# Side-chain chemistry of a minibinder against Streptococcus YopX

This site on the Streptococcus protein YopX posed a mixed chemical problem. Its strands and loops displayed aromatic and aliphatic side chains among acidic and basic ones. A binder had to cover the nonpolar surface while accommodating charges of both signs, which are costly to remove from water.

Target sequence: MMLKIRVFAKELSKMFWPEDIVYIDYRDKTVTVRGCQHLDCDTCHDEYSWEKCEIMRFTDVLDNSEPRKEIFEGDVVKTTRFVGRADETGGYYEYDKELIGVVKKLEGTWVIDTGNDAVPLWSEIEENEVMGNIYENQEYLKNRGN

Starting binder, 65 residues: SGPVDRFFDFLLDYFQNEPVRQFIKGFRRKFGFRKEEFDSDPEAMMELMMRVMQMIREFIEEMNQ

Here is the predicted structure of the unmutated complex.
């Protein structure tokens, strides 16, 4: 069980992905990232206090796009849910319902928060698509009416 | 028959309410093309069963409102 995170540096408005993260310092409450892509360089590191960044956990769930994307905390995910209904005559009908929401952890469970509801993040029977995240795609916050 | 077929056969033997049976059949049709995926992966099969049971419960609760 390895902790996988990504880090959004607020001052730069830049996302650092797991491969860019060098270490986390719990005593100083900082995160250190690679400042350059040179493999033999160990002096191009940047340090951010936790207060100046957002740290997001990987959910252990991949979406259903091609290629599959890792779903992280703070991602905006479209999920397609199969719905069945009994009509007023005792009959039955069914349809697919699309929901869009922000991935967060609620009461120990990863959920998609649509603003009106929180639905569990299911990997096997729901079809999920990462649309973006609330740090790089702020338009999703405005469109949710929040 | 594989695990997916045995699961849905069990559900259709257990539930006799016609709208509930139609929901189970609809779900089976929806995921039928992925049958081999679930038959070959016990963890995926367990999640499928738990999720389907949850969705059946929710359907029944809404039907009784």
């Amino acid at each position: 069980m390895m902790l996988k995170i990504r880090v959004f540096a607020k001052e730069l408005s830049k996302m650092f992905w797991p491969e860019d993260i060098v270490y986390i310092d719990y005593r100083d409450k900082t995160v250190t990232v690679r400042g350059c892509q040179h493999l033999d360089c160990d002096t191009c590191h940047d340090e951010y206090s936790w207060e100046k960044c957002e740290i997001m956990r990987f959910t252990d769930v991949l979406d259903n796009s091609e290629p599959r994307k890792e779903i992280f905390e703070g991602d905006v995910v479209k999920t397609t849910r199969f719905v069945g209904r009994a009509d007023e005559t005792g009959g039955y009908y069914e349809y697919d319902k699309e929901l869009i929401g922000v991935v967060k952890k609620l009461e120990g469970t990863w959920v998609i928060d649509t603003g009106n509801d929180a639905v569990p993040l299911w990997s096997e029977i729901e079809e999920n698509e990462v649309m973006g995240n609330i740090y790089e795609n702020q338009e999703y916050l405005k469109n949710r009416g929040n | 028959s594989g695990p997916v077929d045995r699961f849905f056969d069990f559900l259709l033997d257990y539930f006799q309410n016609e709208p509930v049976r139609q929901f189970i059949k609809g779900f089976r049709r929806k995921f039928g093309f992925r049958k081999e995926e679930f038959d070959s992966d016990p963890e995926a099969m367990m999640e499928l069963m738990m999720r389907v049971m949850q969705m059946i419960r929710e359907f029944i609760e809404e039907m009784n409102q």

Nothing here was measured; every structure and outcome was predicted by computation.

The starting binder met the target with helices 2 and 3. Its Phe23, Phe27 and Phe59 lay across a surface formed by target Phe82, Gly84, Tyr92 and Ile125, while its Glu47 and Arg51 faced the target loop running from Trp122 to Glu126. Each variant was compared with its parent, the best design up to that point, and its mutations were kept only if it ranked higher.

## G26Y and E47F

In summary, G26Y with E47F was a predicted setback. Binder Gly26 had grazed target Phe82 and Glu94, and Glu47 had hydrogen-bonded to target Ser123 and the loop backbone. Tyrosine may have crowded the first site, and phenylalanine could not supply those bonds. The variant could not be placed reliably, so both explanations remained inferences.

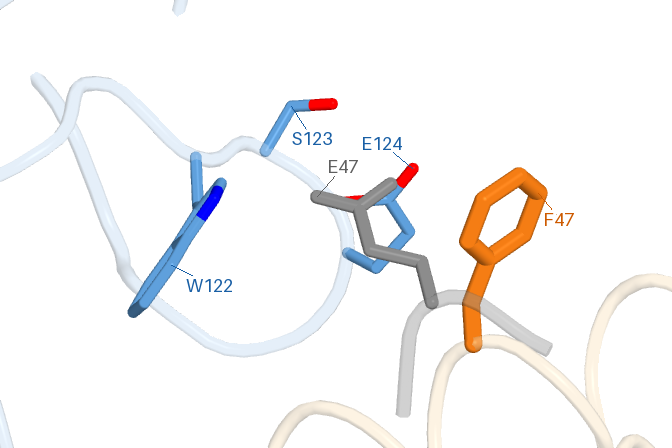
E47F, with the old side chain in gray, the new one in orange, and target Trp122, Ser123 and Glu124 in blue. Only one of the repeated predictions is pictured each time, with dashes for its possible hydrogen bonds; the text follows the consensus of the predictions, so the two can differ.

## R51L and F59Q

Following R51L and F59Q, predicted binding was impaired, and the binding geometry became uncertain. Binder Arg51 had paired with target Glu126, while Phe59 had covered target Gly84, Arg85 and Tyr92. Glycine leaves backbone exposed for a flat ring to rest against, a role that glutamine probably filled poorly, although its effect was not isolated.

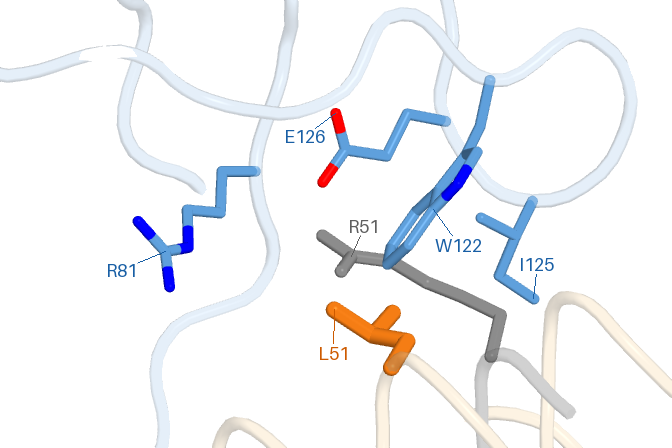
R51L beside target Arg81, Trp122, Ile125 and Glu126.

## E58R

Binding was modelled for E58R, which neither helped nor hurt appreciably. Glu58, on binder helix 3, had formed a salt bridge with target Arg81, so reversing its charge might have been costly. No dependable structure emerged to explain the tolerance, and the parent kept Glu58.

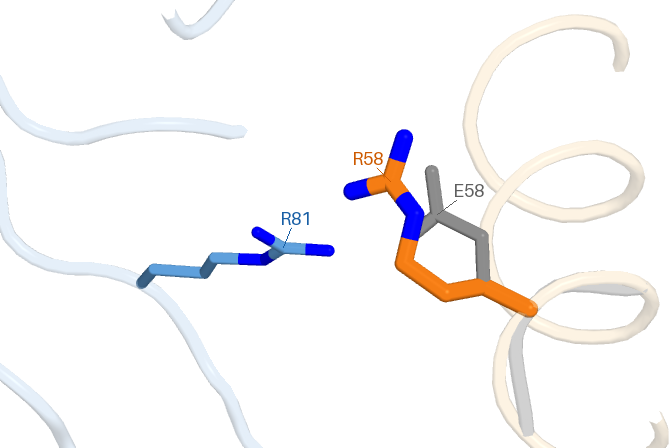
E58R near target Arg81, with the variant overlaid on the parent's pose.

## R29D and E58L

R29D with E58L amounted to a computed setback. Binder Arg29 and Glu58 had paired with target Glu94 and Arg81, respectively. Aspartate would set one acid against another, and leucine offered no charge, but without a trustworthy model of the complex neither effect could be confirmed.

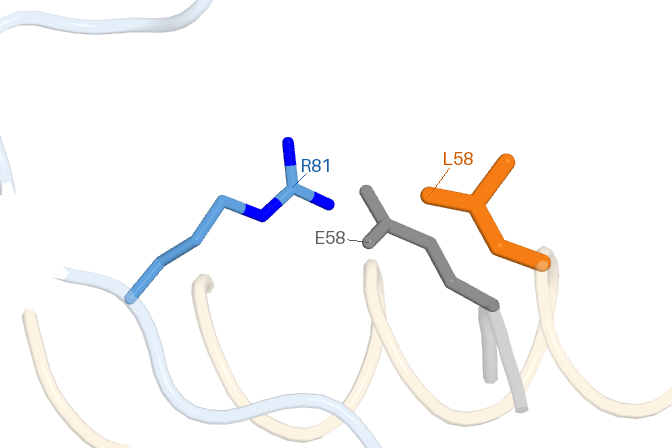
E58L beside target Arg81.

## R51V

Following R51V, predicted binding was essentially unchanged. Valine preserved the contacts with target Trp122 and Ile125, giving up both the salt bridge to Glu126 and an unfavorable approach to Arg81. Binder Glu47 also engaged the loop more fully, while Met55 left target Phe82. These gains and losses may have cancelled, and Arg51 stayed.

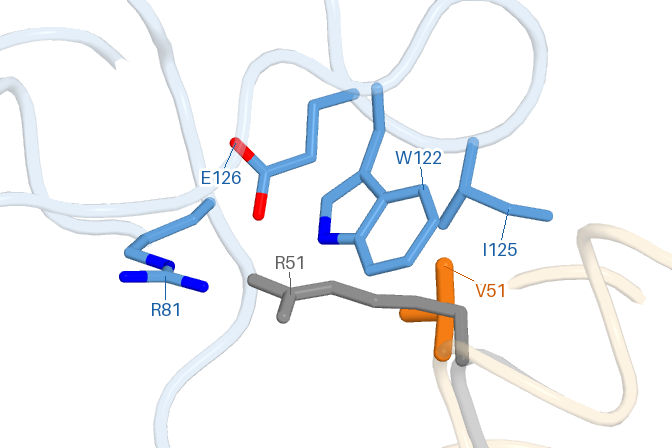
R51V among target Arg81, Trp122, Ile125 and Glu126.

## G26N and E62K

When modelled, G26N with E62K hurt binding and left the binder's placement unresolved. Asparagine added bulk where binder Gly26 had approached the target strands, and lysine put a positive charge where Glu62 had paired with target Arg85. Crowding, repulsion or both could have been responsible.

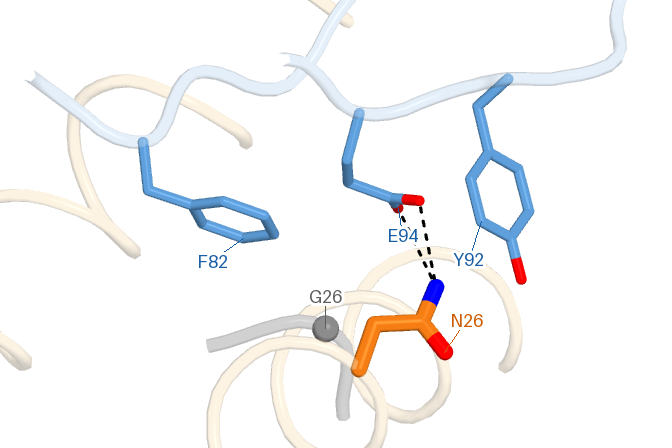
G26N facing target Phe82, Tyr92 and Glu94.

## F23L

The prediction for F23L was an improvement. On binder helix 2, Phe23 had contacted target Phe82, Gly84 and Tyr92, and leucine retained the latter two. Elsewhere, binder Met55 reached target Val83, and Glu47 reached target Ile125. A smaller hydrophobic side chain may have let the helices settle more comfortably. This variant became the parent.

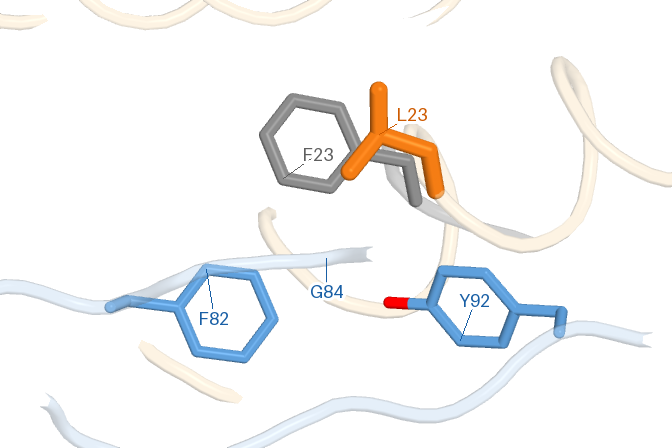
F23L against target Phe82, Gly84 and Tyr92.

## Q54Y and E62I

Following Q54Y and E62I, the complex showed weaker predicted binding. Binder Gln54 had only brushed target Trp122, whereas tyrosine rested against both Pro120 and Trp122. Isoleucine, however, gave up the salt bridge to target Arg85, and binder Phe59 lost target Tyr92. The added aromatic contact apparently did not repay those losses.

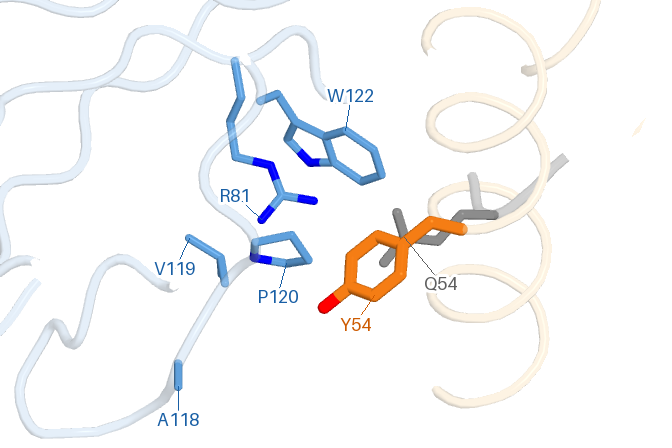
Q54Y near target Arg81, Pro120 and Trp122.

## L23F and F59W

Binding was computed for L23F with F59W, and the pair hurt it. The first mutation undid the favorable leucine substitution. The second put a larger ring where binder Phe59 had fitted against target Gly84, Arg85, Ala86 and Tyr92. The complex was too uncertain to show whether tryptophan added a penalty of its own.

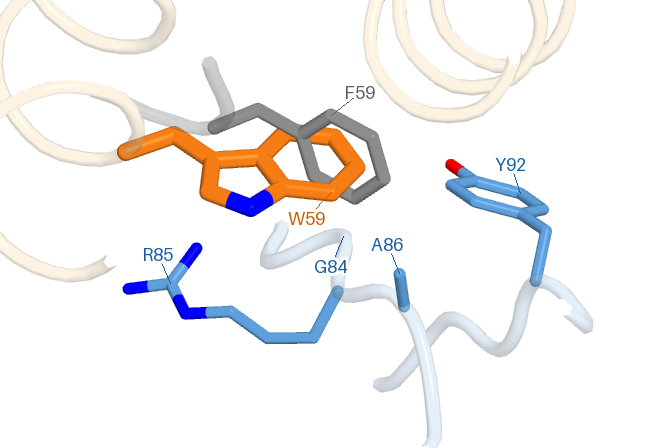
F59W over target Gly84, Arg85, Ala86 and Tyr92.

## F33K and E47R

Overall, F33K with E47R was a predicted improvement. Binder Glu47 had hydrogen-bonded to the target loop but brought a negative charge to an acidic region. Arginine exchanged those bonds for a salt bridge with target Glu124, and binder Arg34 gained a hydrogen bond to the target Ser123 backbone. Position 33 made no persistent target contact before or after. Better charge matching was a plausible cause, though neither mutation was tested alone. Both were carried forward.

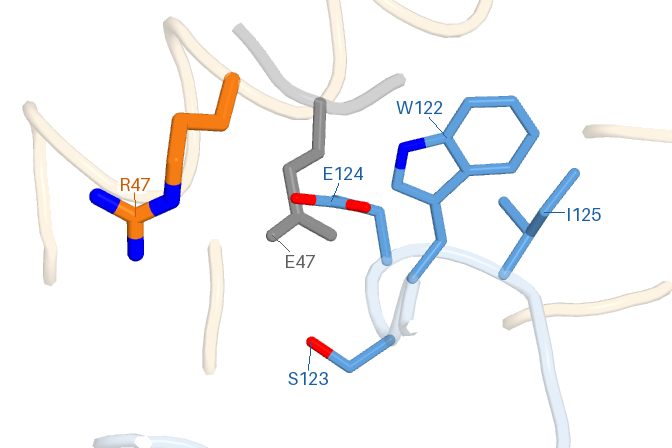
E47R beside target Trp122, Ser123, Glu124 and Ile125.

## R51I

Following R51I, predicted binding was severely impaired. In this parent, binder Arg51 had formed salt bridges with target Glu124 and Glu126. Isoleucine touched target Trp122, Glu124 and Ile125 but could compensate neither acid, and binder Glu37 lost its pairing with target Arg68. Valine had been tolerated when Arg51 was not yet paired with Glu124, which suggested that the arginine's value depended on its surroundings.

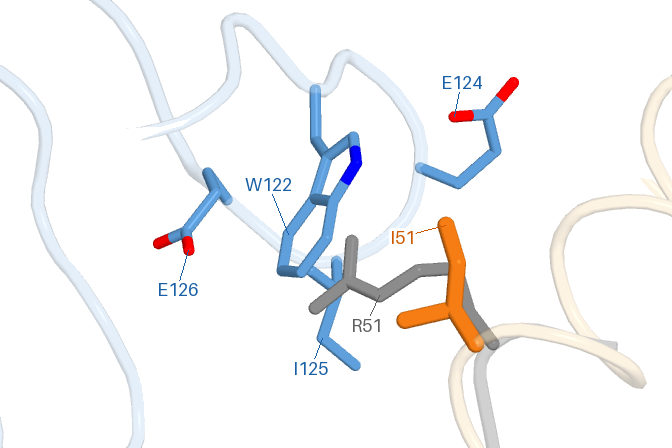
R51I among target Trp122, Glu124, Ile125 and Glu126.

## R29L and K30R

Binding was modelled for R29L with K30R, which hurt it greatly. Binder Arg29 and Lys30 had paired with target Glu94 and Asp96, respectively. Leu29 made no lasting contact, Arg30 took over Glu94 at the expense of Asp96, and the binder shifted. One basic side chain apparently could not do the work of the pair.

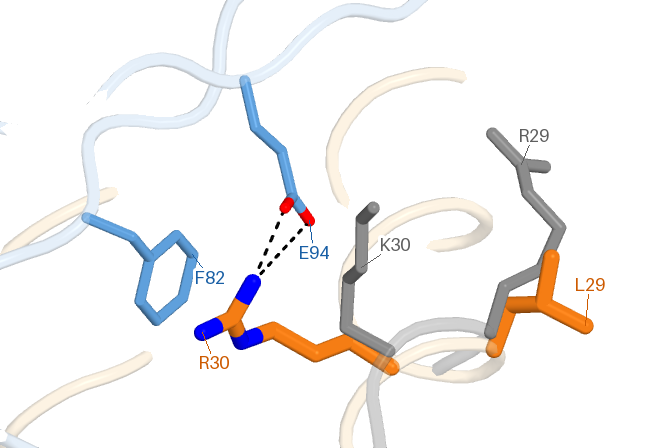
K30R and R29L near target Phe82 and Glu94, with the parent overlaid on the new pose.

## R29Y and E62Q

The computed result for R29Y with E62Q was a large setback. Both mutations neutralized binder charges, one opposite target Glu94 and the other opposite target Arg85. Hydrogen-bonding groups may have been poor substitutes for ion pairs, although no reliable arrangement was available for inspection.

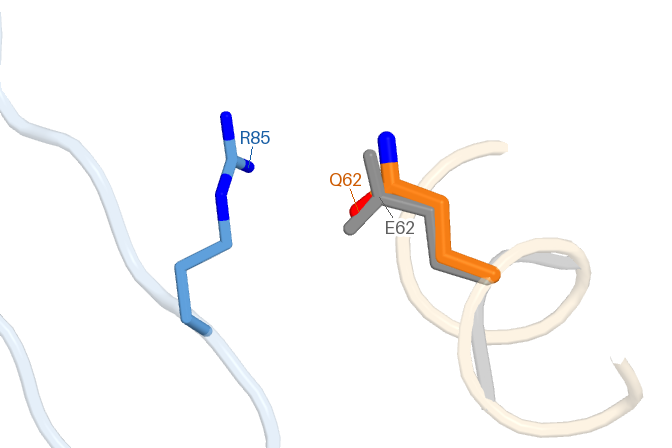
E62Q near target Arg85, with the variant overlaid on the parent's pose.

## G26P and R34M

Following G26P and R34M, predicted binding fell sharply, with no well-defined complex. Proline lacks a backbone amide hydrogen and may have distorted binder helix 2. Methionine could not reproduce the hydrogen bonds from Arg34 to the backbone of target Ser123 and Glu124. Either change could have contributed.

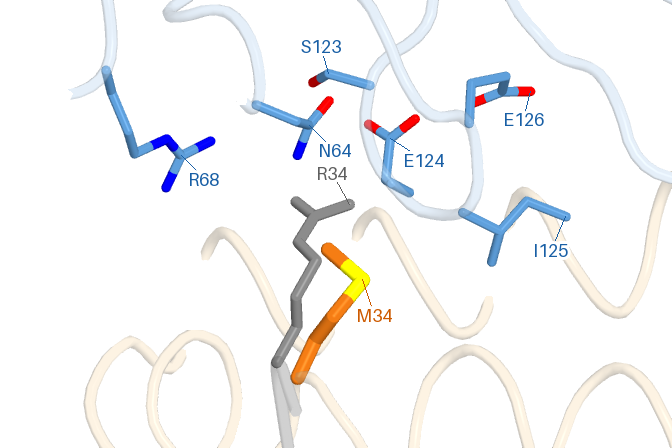
R34M near target Arg68, Ser123 and Glu124, with the variant overlaid on the parent's pose.

## E37L and E62L

When modelled, E37L with E62L neither helped nor hurt binding noticeably. The salt bridges to target Arg68 and Arg85 disappeared, but Leu62 still lay against Arg85, and binder Phe38 and Arg47 gained contact with target Ile125. New packing may have offset the lost ion pairs. Neither leucine was retained.

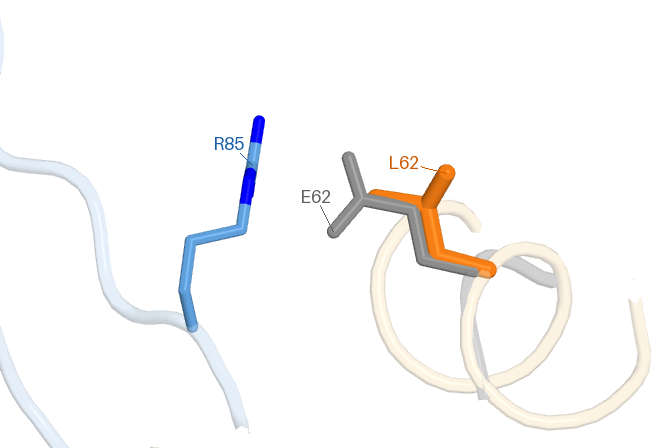
E62L beside target Arg85, with the parent overlaid on the new pose.

## E62Y

E62Y alone was a predicted setback. Near the end of binder helix 3, tyrosine surrendered the salt bridge to target Arg85 and only skimmed Arg85 and Ala86. Unlike leucine, it seemed to offer little local packing in return for the missing charge.

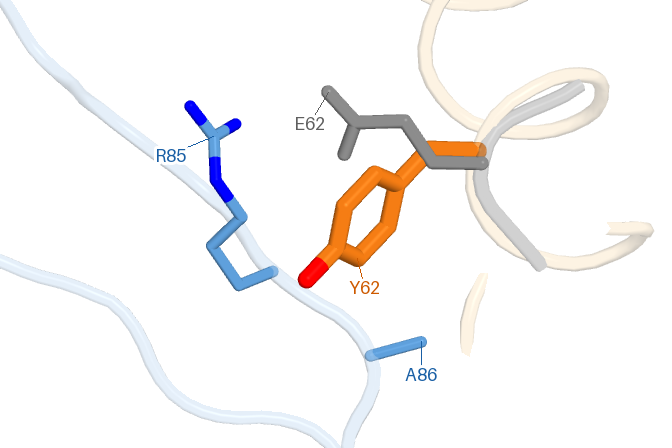
E62Y beside target Arg85 and Ala86.

## F27D and E62N

Following F27D and E62N, computed binding was much weaker, and the binder's position was uncertain. Its Phe27 had contacted target Phe82 and Ile125, a nonpolar setting in which aspartate would probably be costly to bury. Asparagine also removed the charge facing target Arg85, so the loss could not be assigned to one mutation.

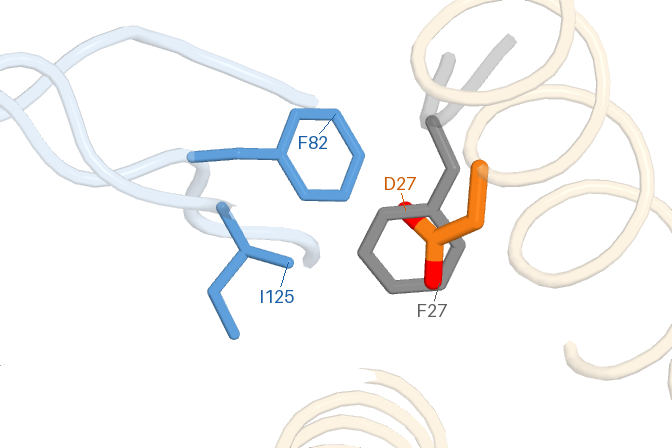
F27D against target Phe82 and Ile125.

## F27L and F31A

Binding was modelled for F27L with F31A, which helped it greatly. Binder Leu27 preserved the contacts with target Phe82 and Ile125. Phe31 had been only marginally engaged in this parent, as was its alanine replacement, and binder Lys30 now reached target Ile125. Removing bulk from successive turns of helix 2 may have eased the fit, but the modest contact changes did not fully explain so large a gain. Both mutations were kept.

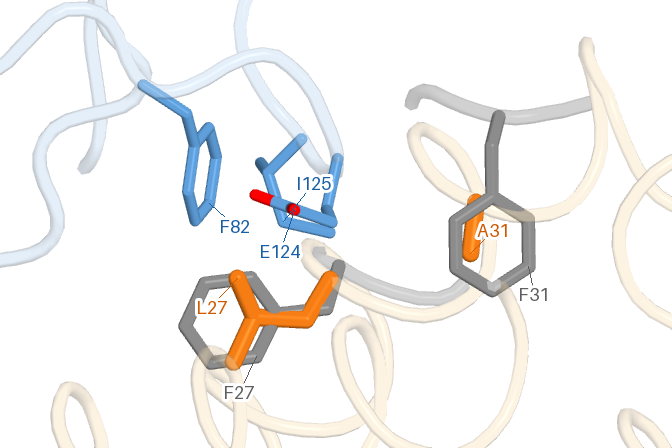
F27L and F31A near target Phe82, Glu124 and Ile125.

## Q22F and K30L

In summary, Q22F with K30L was a predicted setback. Binder Phe22 contacted target Tyr92, as glutamine had. Leu30 maintained lysine's packing against target Phe82 and Ile125 but lost the salt bridge to Asp96. That missing ion pair was the most visible explanation, though a cost from Phe22 could not be excluded.

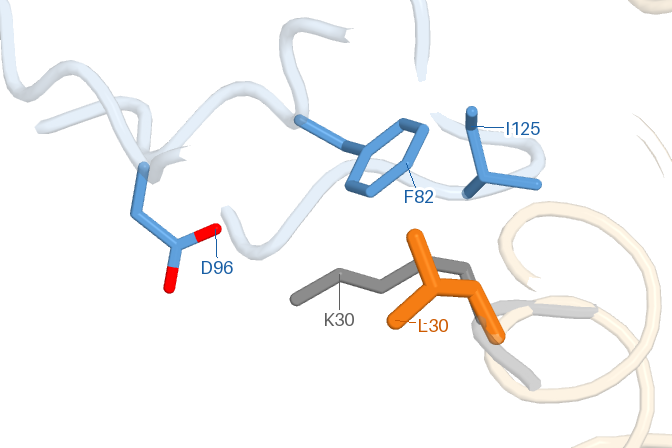
K30L among target Phe82, Asp96 and Ile125.

## The best design and what the target favored

The best design carried F23L, F27L, F31A, F33K and E47R. It ranked far above the start, and its interface was predicted with confidence.

Final sequence: SGPVDRFFDFLLDYFQNEPVRQLIKGLRRKAGKRKEEFDSDPEAMMRLMMRVMQMIREFIEEMNQ

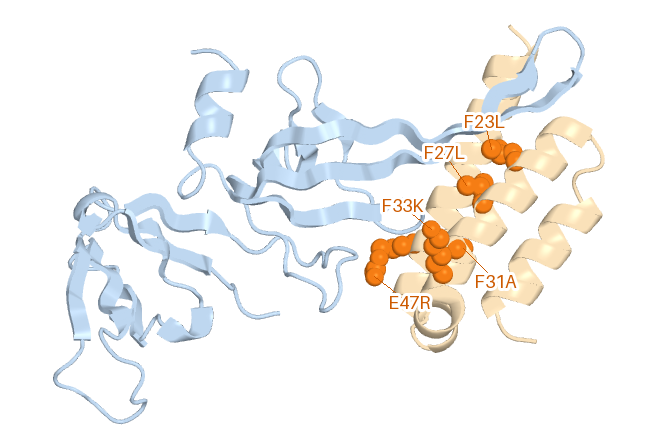
The final complex, with the target in pale blue, the binder in pale orange and side chains that differ from the start as orange spheres.

The predictions favored a hydrophobic center of moderate bulk. On binder helix 2, Leu23 met target Tyr92 and Leu27 met target Phe82 and Ile125, with a small alanine at position 31. On helix 3, Leu48 and Met55 also contacted target Ile125, while the ring of Phe59 covered the target strand from Gly84 to Ala86, along with Tyr92.

Around that center, they favored basic side chains opposite the target's acids. Binder Arg29, Lys30, Arg47 and Arg51 paired with target Glu94, Asp96, Glu124 and Glu126, respectively. In the final model, binder Lys33 also paired with target Glu127, and Arg34 hydrogen-bonded to the target Ser123 backbone. Binder Glu37 and Glu62 matched target Arg68 and Arg85, although replacing both with leucine was tolerated.

The predictions disfavored variants that removed the positive charge at binder position 29 or 30, or at 51 once Arg47 was present. Variants that replaced Gly26 or Phe59, or put an acid at position 27, also ranked lower. Apart from the change at 51, these mutations were tested only in pairs, so the individual cautions remained tentative. In general, extra nonpolar contact was an unreliable substitute for a well-placed charge.